The site to be covered mixes exposed aromatic and aliphatic side chains with acidic and polar ones, so a binder must bury a greasy surface while accommodating the charges around it. The site lies on the helices of a nucleotidyltransferase from Cyanophyceae, and the binder is a helical miniprotein of 69 residues.

Target sequence: MRDYTERLKDIQEAITDIEKYAVRGEKAFFENELIQVWIIHHLQIIGEASSTIPESFTRLHSEIPWQDMKDFRNLVVHEYFRVNLDTVWSITQEEIPDLKQKINQILL

Starting binder: DIKEILEIIEKIFDILAEMLEEVEEKMRSKKGSEEDKEELKKLKFALIAIMAELLRIYKILKRMLEEAQ

Modelled complex:
Amino acid sequence: MRDYTERLKDIQEAITDIEKYAVRGEKAFFENELIQVWIIHHLQIIGEASSTIPESFTRLHSEIPWQDMKDFRNLVVHEYFRVNLDTVWSITQEEIPDLKQKINQILL
Amino acid sequence: DIKEILEIIEKIFDILAEMLEEVEEKMRSKKGSEEDKEELKKLKFALIAIMAELLRIYKILKRMLEEAQ
Repeated sequence: MRDYTERLKDIQEAITDIEKYAVRGEKAFFENELIQVWIIHHLQIIGEASSTIPESFTRLHSEIPWQDMKDFRNLVVHEYFRVNLDTVWSITQEEIPDLKQKINQILL
Repeated sequence: DIKEILEIIEKIFDILAEMLEEVEEKMRSKKGSEEDKEELKKLKFALIAIMAELLRIYKILKRMLEEAQ
């Protein structure tokens, strides 16, 4: 219960893990199944961690896109074989950097 | 036949994904030594690598099935 800070740290760590391979670029992501599975897995971690944070905390931090994070899991839960890789890549480039900054600000 | 092989690959992948979730849960439990956590990290990488190879094989077989039709 007091450990939603630990869930935020789990999200922060998963973002770092995504960045390790996202920095290799778009071509590498679309051509390398290892990178695809790695990134998809860590998006699932973010979604799962965010879903366990109580509303009493999430209401106090509306700057964080809690619903978008929960949707990360729904995006990929229907199997790695059918996930839209363009959507996954877009999330890593357009949503993850903003989320990183906001999570880091809370965890100062 | 290729369809049966694809179904088997999907089942194996699901099992590996469940194992990966269990590994992540154990890593989050905060129990165990640093050596235990390092072994869990090695297992995580191994599971992801196997899943990636299965995904690659799946894509190849799926393409072969589509060409045979």

All structures here are computed, and the effect of each mutation is inferred from those models, not measured. Each variant is built on the incumbent, the best design so far, and compared with it. Mutated positions always belong to the binder.

The variant with I to T at position 48 looks like a far worse binder than the incumbent in the prediction. In the incumbent, I48 on the second helix rests against target V37 and W38, whereas the variant cannot be placed reliably. Threonine is smaller and carries a hydroxyl, which probably suits this hydrophobic patch poorly.

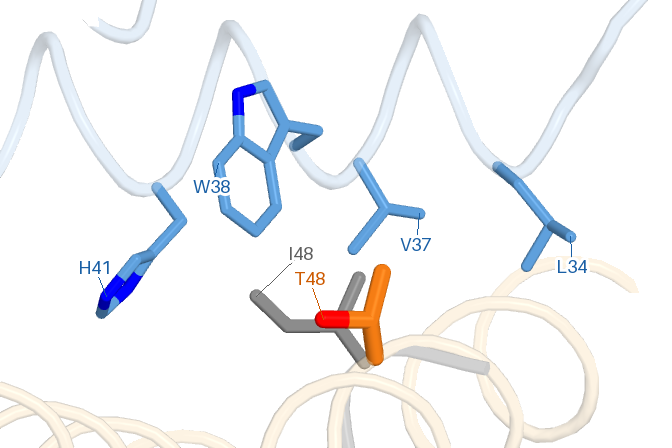
I to T at position 48 near target V37 and W38, with the old side chain in gray, the new one in orange and target residues in blue. In every panel, a dashed line is a polar contact in that particular model; the text counts only contacts that most of the models share.

Much weaker binding is computed for A to D at position 52 together with R to I at position 56. Binder A52 lies against target E33 and L34, and R56 against E33, but the variant has no dependable docking. Adding an acid and removing a base beside a glutamate is plausibly unfavorable, though the two effects cannot be separated.

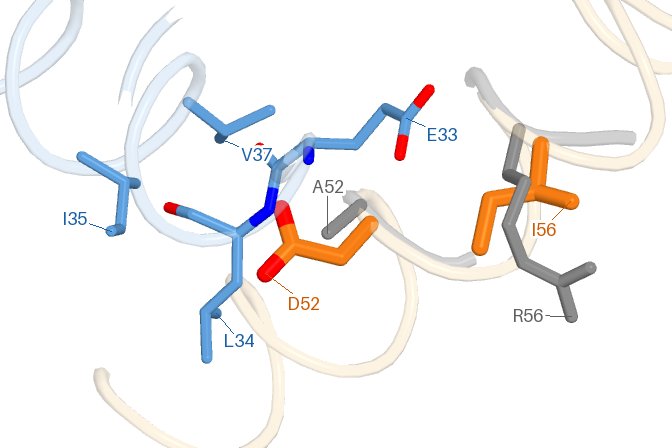
A to D at position 52 and R to I at position 56, overlaid on the incumbent's pose near target E33 and L34.

Next is F to I at position 13, and predicted binding is greatly diminished. The F13 ring, on the first helix, meets target Y80 and F81; with isoleucine, the model settles on no clear arrangement. A flat ring may cover this aromatic pair better than a branched chain does.

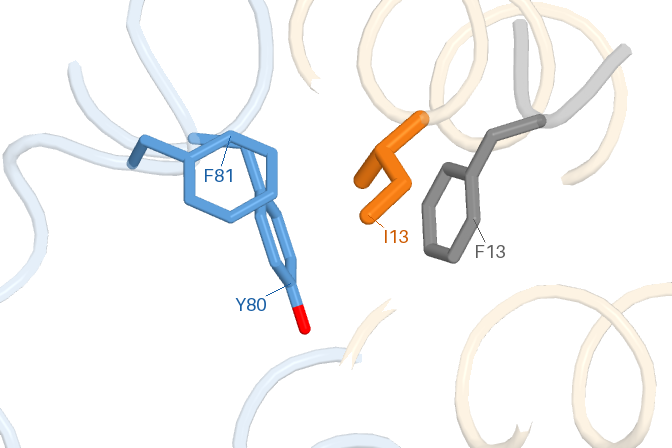
F to I at position 13 beside target Y80 and F81.

The variant with L to A at position 20 is predicted to bind worse than the incumbent. Leucine leans on target H41, which alanine scarcely reaches. Binder R28 gains a salt bridge to target D10 and I48 picks up H41, while M51 leaves target Y80. The gains apparently do not make up for the lost packing.

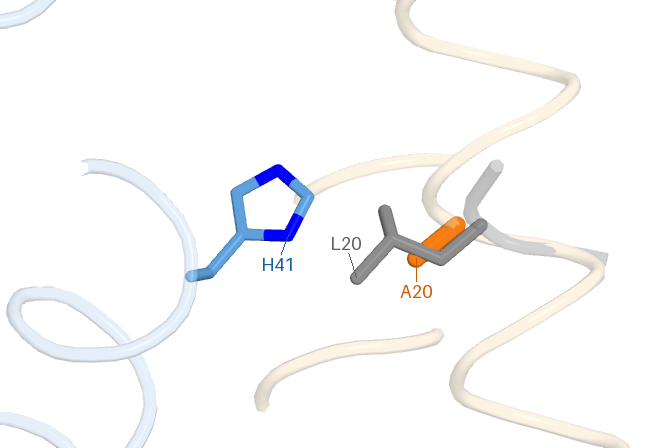
L to A at position 20 beside target H41.

For A to P at position 52, computed binding is much weaker. Alanine's fit against target E33 and L34 gives way to an uncertain placement of the binder. Proline lacks a backbone NH and likely distorts the second helix where it meets the target.

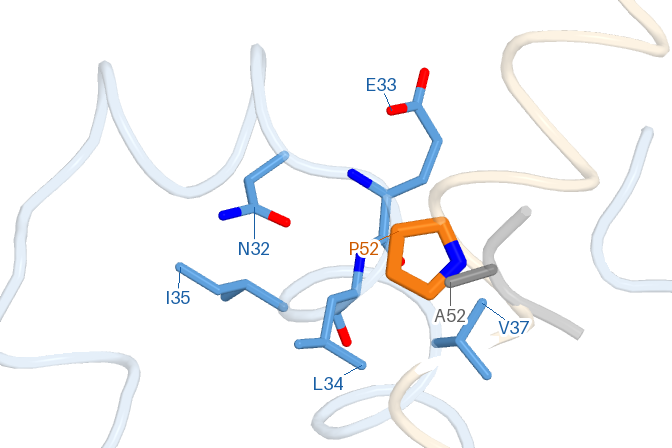
A to P at position 52, overlaid on the incumbent's pose near target E33, L34 and V37.

Here F to I at position 13 is paired with K to I at position 44, and predicted binding is essentially unaffected. I13 now packs against target Y80 and F81. Binder K44 had touched target W38 and hydrogen-bonded to H42; I44 only grazes H41, which binder I48 now also contacts. The second mutation thus offsets the first, although the contacts do not show how. Isoleucine can serve at position 13 in some contexts, but the pair is not retained.

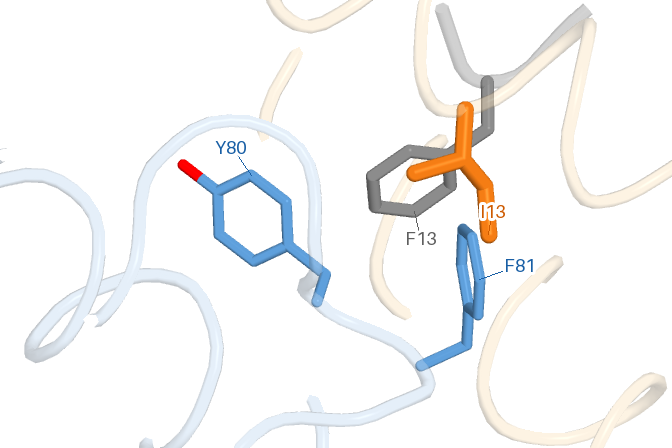
F to I at position 13, from the double mutant, beside target Y80 and F81.

The variant with E to K at position 10 looks like a better binder in the model and becomes the incumbent. Both side chains lie against target F81, and binder M51 loses its contact with Y80, so packing does not explain the gain. The charge reversal may suit a site rich in acidic residues.

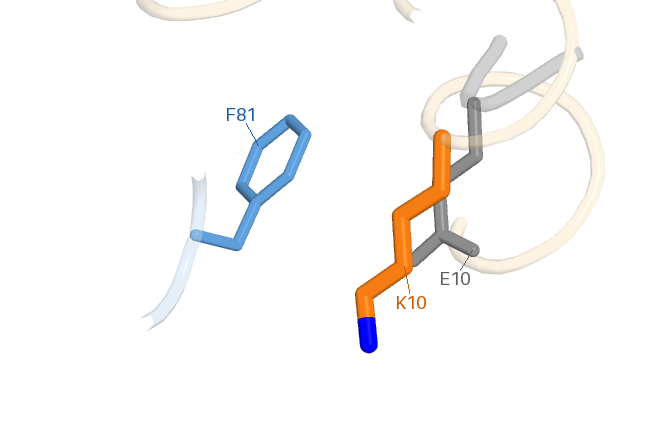
E to K at position 10 beside target F81.

Much weaker binding is computed for E to D at position 21, R to E at position 28 and Y to F at position 58. In the incumbent, E21 hydrogen-bonds to target Q44, R28 forms a salt bridge with target E48, and Y58 touches target F81. The variant yields no trustworthy complex. An acid facing E48 is a reasonable suspect, but none of the three is tested alone.

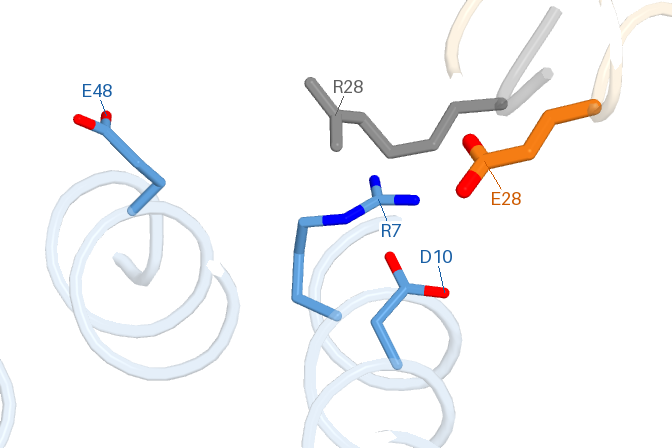
R to E at position 28 near target R7, D10 and E48.

With A to G at position 52, predicted binding is diminished. Alanine sits against target E33 and L34, while glycine makes only glancing contact with them and V37; binder I48 gains contact with L34. Losing the methyl probably loosens both the fit and the helix.

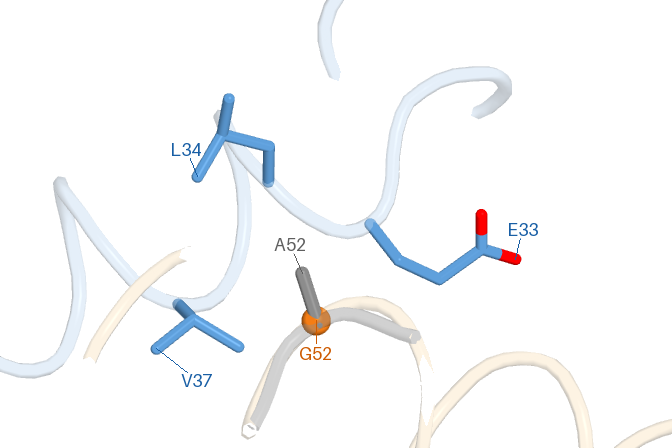
A to G at position 52 beside target E33, L34 and V37.

The variant with A to H at position 17 and E to A at position 24 is predicted to bind better, and both mutations are carried forward. A17 had no stable partner, whereas H17 hydrogen-bonds to target Q44 and packs against V76 and Y80. Position 24 gives up a hydrogen bond to target H41 and most of its packing on H41 and I45. Histidine, a polar ring facing a mixed surface, is the likelier source of the gain, but it is not isolated.

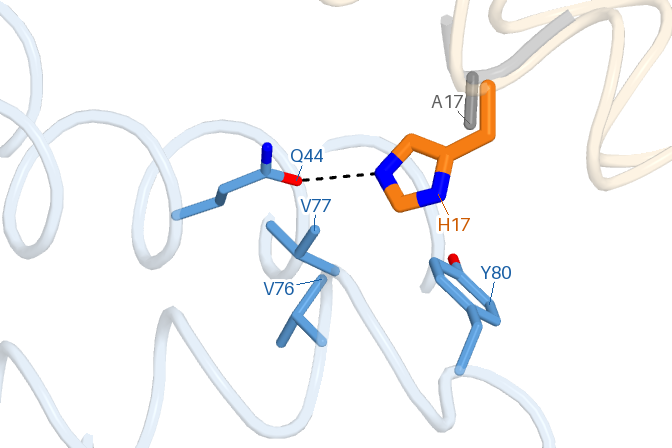
A to H at position 17 near target Q44, V76 and Y80.

For L to A at position 55, the computation gives much weaker binding. Leucine spans target E33 and F81; alanine merely brushes F81, and binder H17 loses contact with Y80. The truncation probably leaves a gap that unsettles the packing nearby.

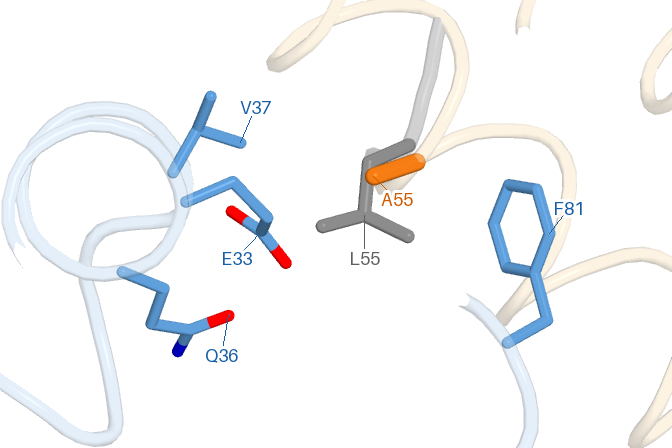
L to A at position 55 near target E33 and F81.

The next variant combines F to Y at position 13, F to V at position 45 and I to M at position 48, and predicted binding falls sharply. Y13 keeps both aromatic partners and adds a hydrogen bond to target Y80, and M48 keeps target V37, W38 and H41. V45, however, loses the contact that F45 made with W38, and binder H17 slips off Y80. Uncovering the tryptophan may be costly, though any of the three could contribute.

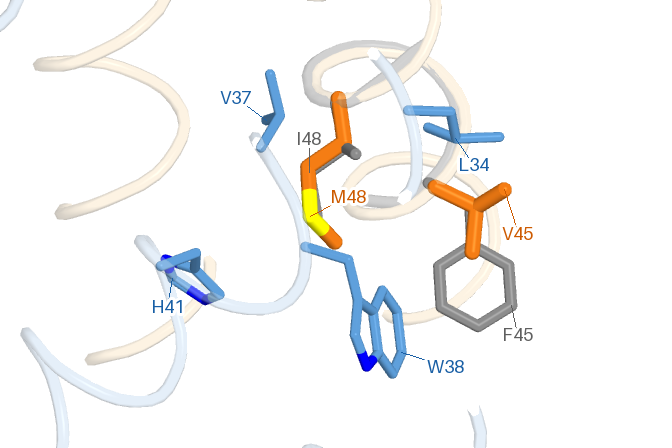
I to M at position 48 and F to V at position 45 near target V37, W38 and H41.

The variant with F to A at position 13 and R to G at position 56 looks far worse in the prediction. A13 retains target F81 but not Y80, and G56 hardly reaches E33. Binder M51 regains Y80, while H17 loses its hydrogen bond to target Q44. Both truncations remove contact surface, and their shares of the loss are unknown.

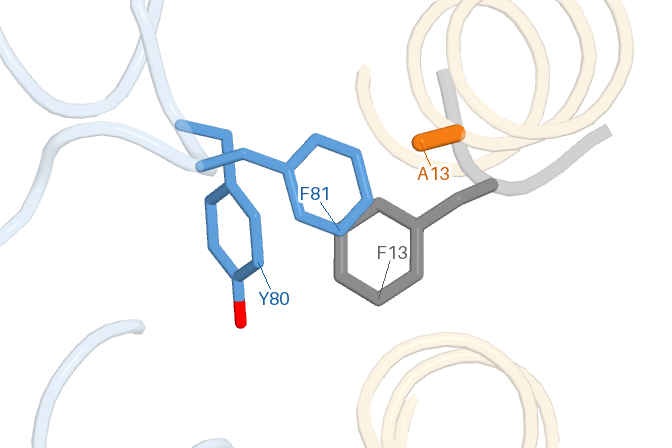
F to A at position 13 beside target Y80 and F81.

Much weaker binding is also computed for F to L at position 13. Leucine reaches target F81 but not Y80, and farther away binder F45 leaves W38 and I48 leaves H41. Hydrophobicity alone seems insufficient here; the side chain's shape may influence how both helices sit.

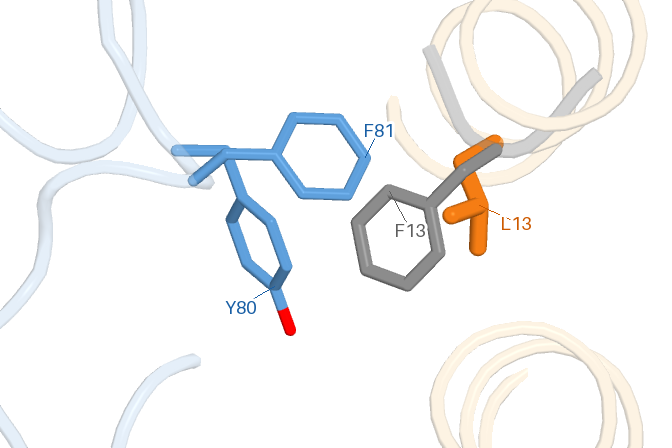
F to L at position 13 beside target Y80 and F81.

With K to M at position 59, predicted binding is greatly diminished. Lysine forms a salt bridge with target E33 and a hydrogen bond with Q36, whereas methionine finds no lasting partner. This edge of the site appears to need a hydrogen-bond donor.

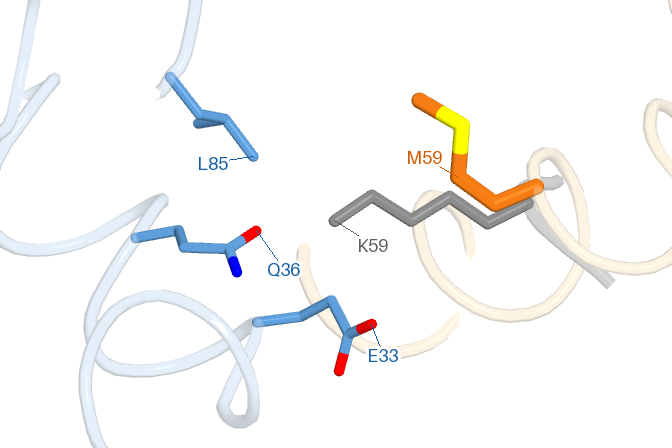
K to M at position 59 near target E33 and Q36.

The variant with E to Q at position 21 and I to V at position 48 is modelled as neither better nor worse, and the incumbent stays. Q21 keeps the hydrogen bond to target Q44 and removes a negative charge close to target E48. V48 holds V37 and W38 but loses H41, while binder K44 gains contact with W38. The mutations may be individually neutral or may cancel.

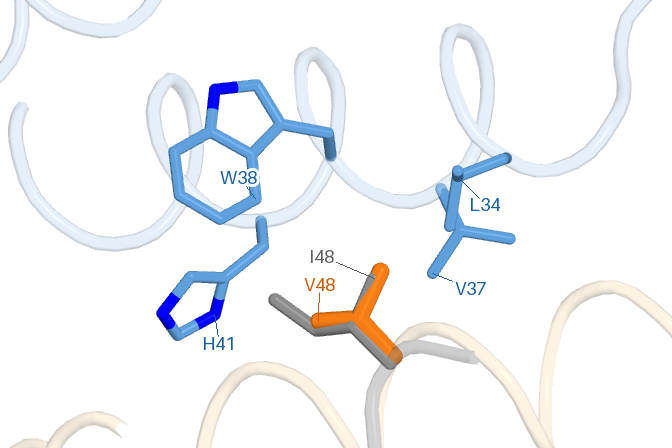
I to V at position 48 near target V37, W38 and H41.

Computed binding is much weaker for A to R at position 49, A to F at position 52 and R to E at position 56. In the incumbent, A49 skims target L34, A52 fits against E33 and L34, and R56 lies along E33. The variant has no well-defined binding mode. Crowding around L34 and repulsion from E33 are both plausible causes.

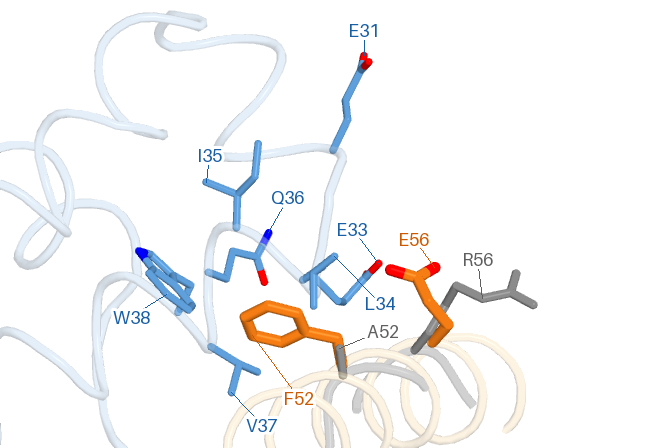
A to F at position 52 and R to E at position 56, overlaid on the incumbent's pose near target E33 and L34.

Here K to E at position 44, I to E at position 50 and K to N at position 59 are examined together. Predicted binding is enhanced, and all three are kept. Position 44 trades a hydrogen bond to target H42 for one to H41, and position 50 has no steady target contact before or after. N59 gives up the salt bridge and the bond to Q36 but hydrogen-bonds to target E33, as methionine could not. No single mutation can be credited.

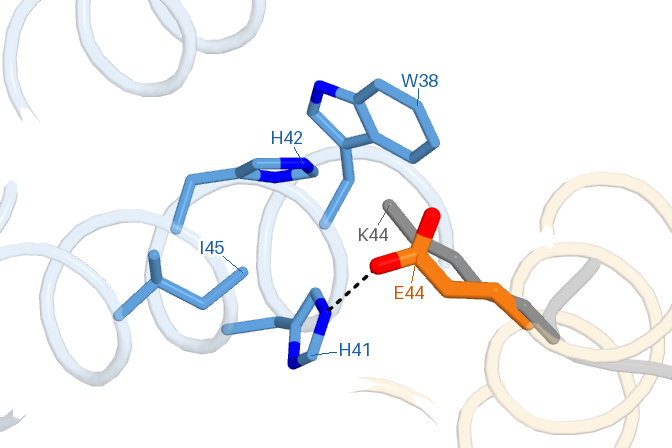
K to E at position 44 near target H41 and H42.

This variant is the best overall, with a confidently modelled interface and much better predicted binding than the starting design. It carries K10, H17, A24, E44, E50 and N59.

Final binder: DIKEILEIIKKIFDILHEMLEEVAEKMRSKKGSEEDKEELKKLEFALIAEMAELLRIYNILKRMLEEAQ

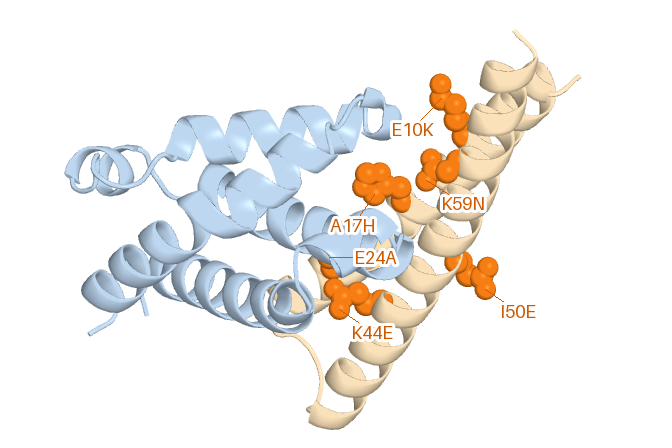
The final complex, with the target in pale blue, the binder in pale orange and side chains that differ from the start as orange spheres.

The predictions favor a hydrophobic center on the binder: phenylalanine at position 13 against target Y80 and F81, leucine at 20 against H41, leucine at 55 near E33 and F81, and an aliphatic residue at 48 against V37 and W38. Isoleucine is retained at 48, with valine tolerated in one combination, and F45 covers W38 beside it. Position 52 favors alanine, small and helix-forming, over glycine or proline.

Around this center, the models favor lysine at 10 and a hydrogen-bond donor at 59 for target E33. Histidine at 17 and glutamate at 44 also find polar partners, though their support comes only from combined mutations. The changes to avoid are shrinking the central side chains to alanine, placing a polar residue at 48 and making position 59 nonpolar. With less certainty, the predictions also argue against bulk at 52 and acids facing target E33 or replacing binder R28.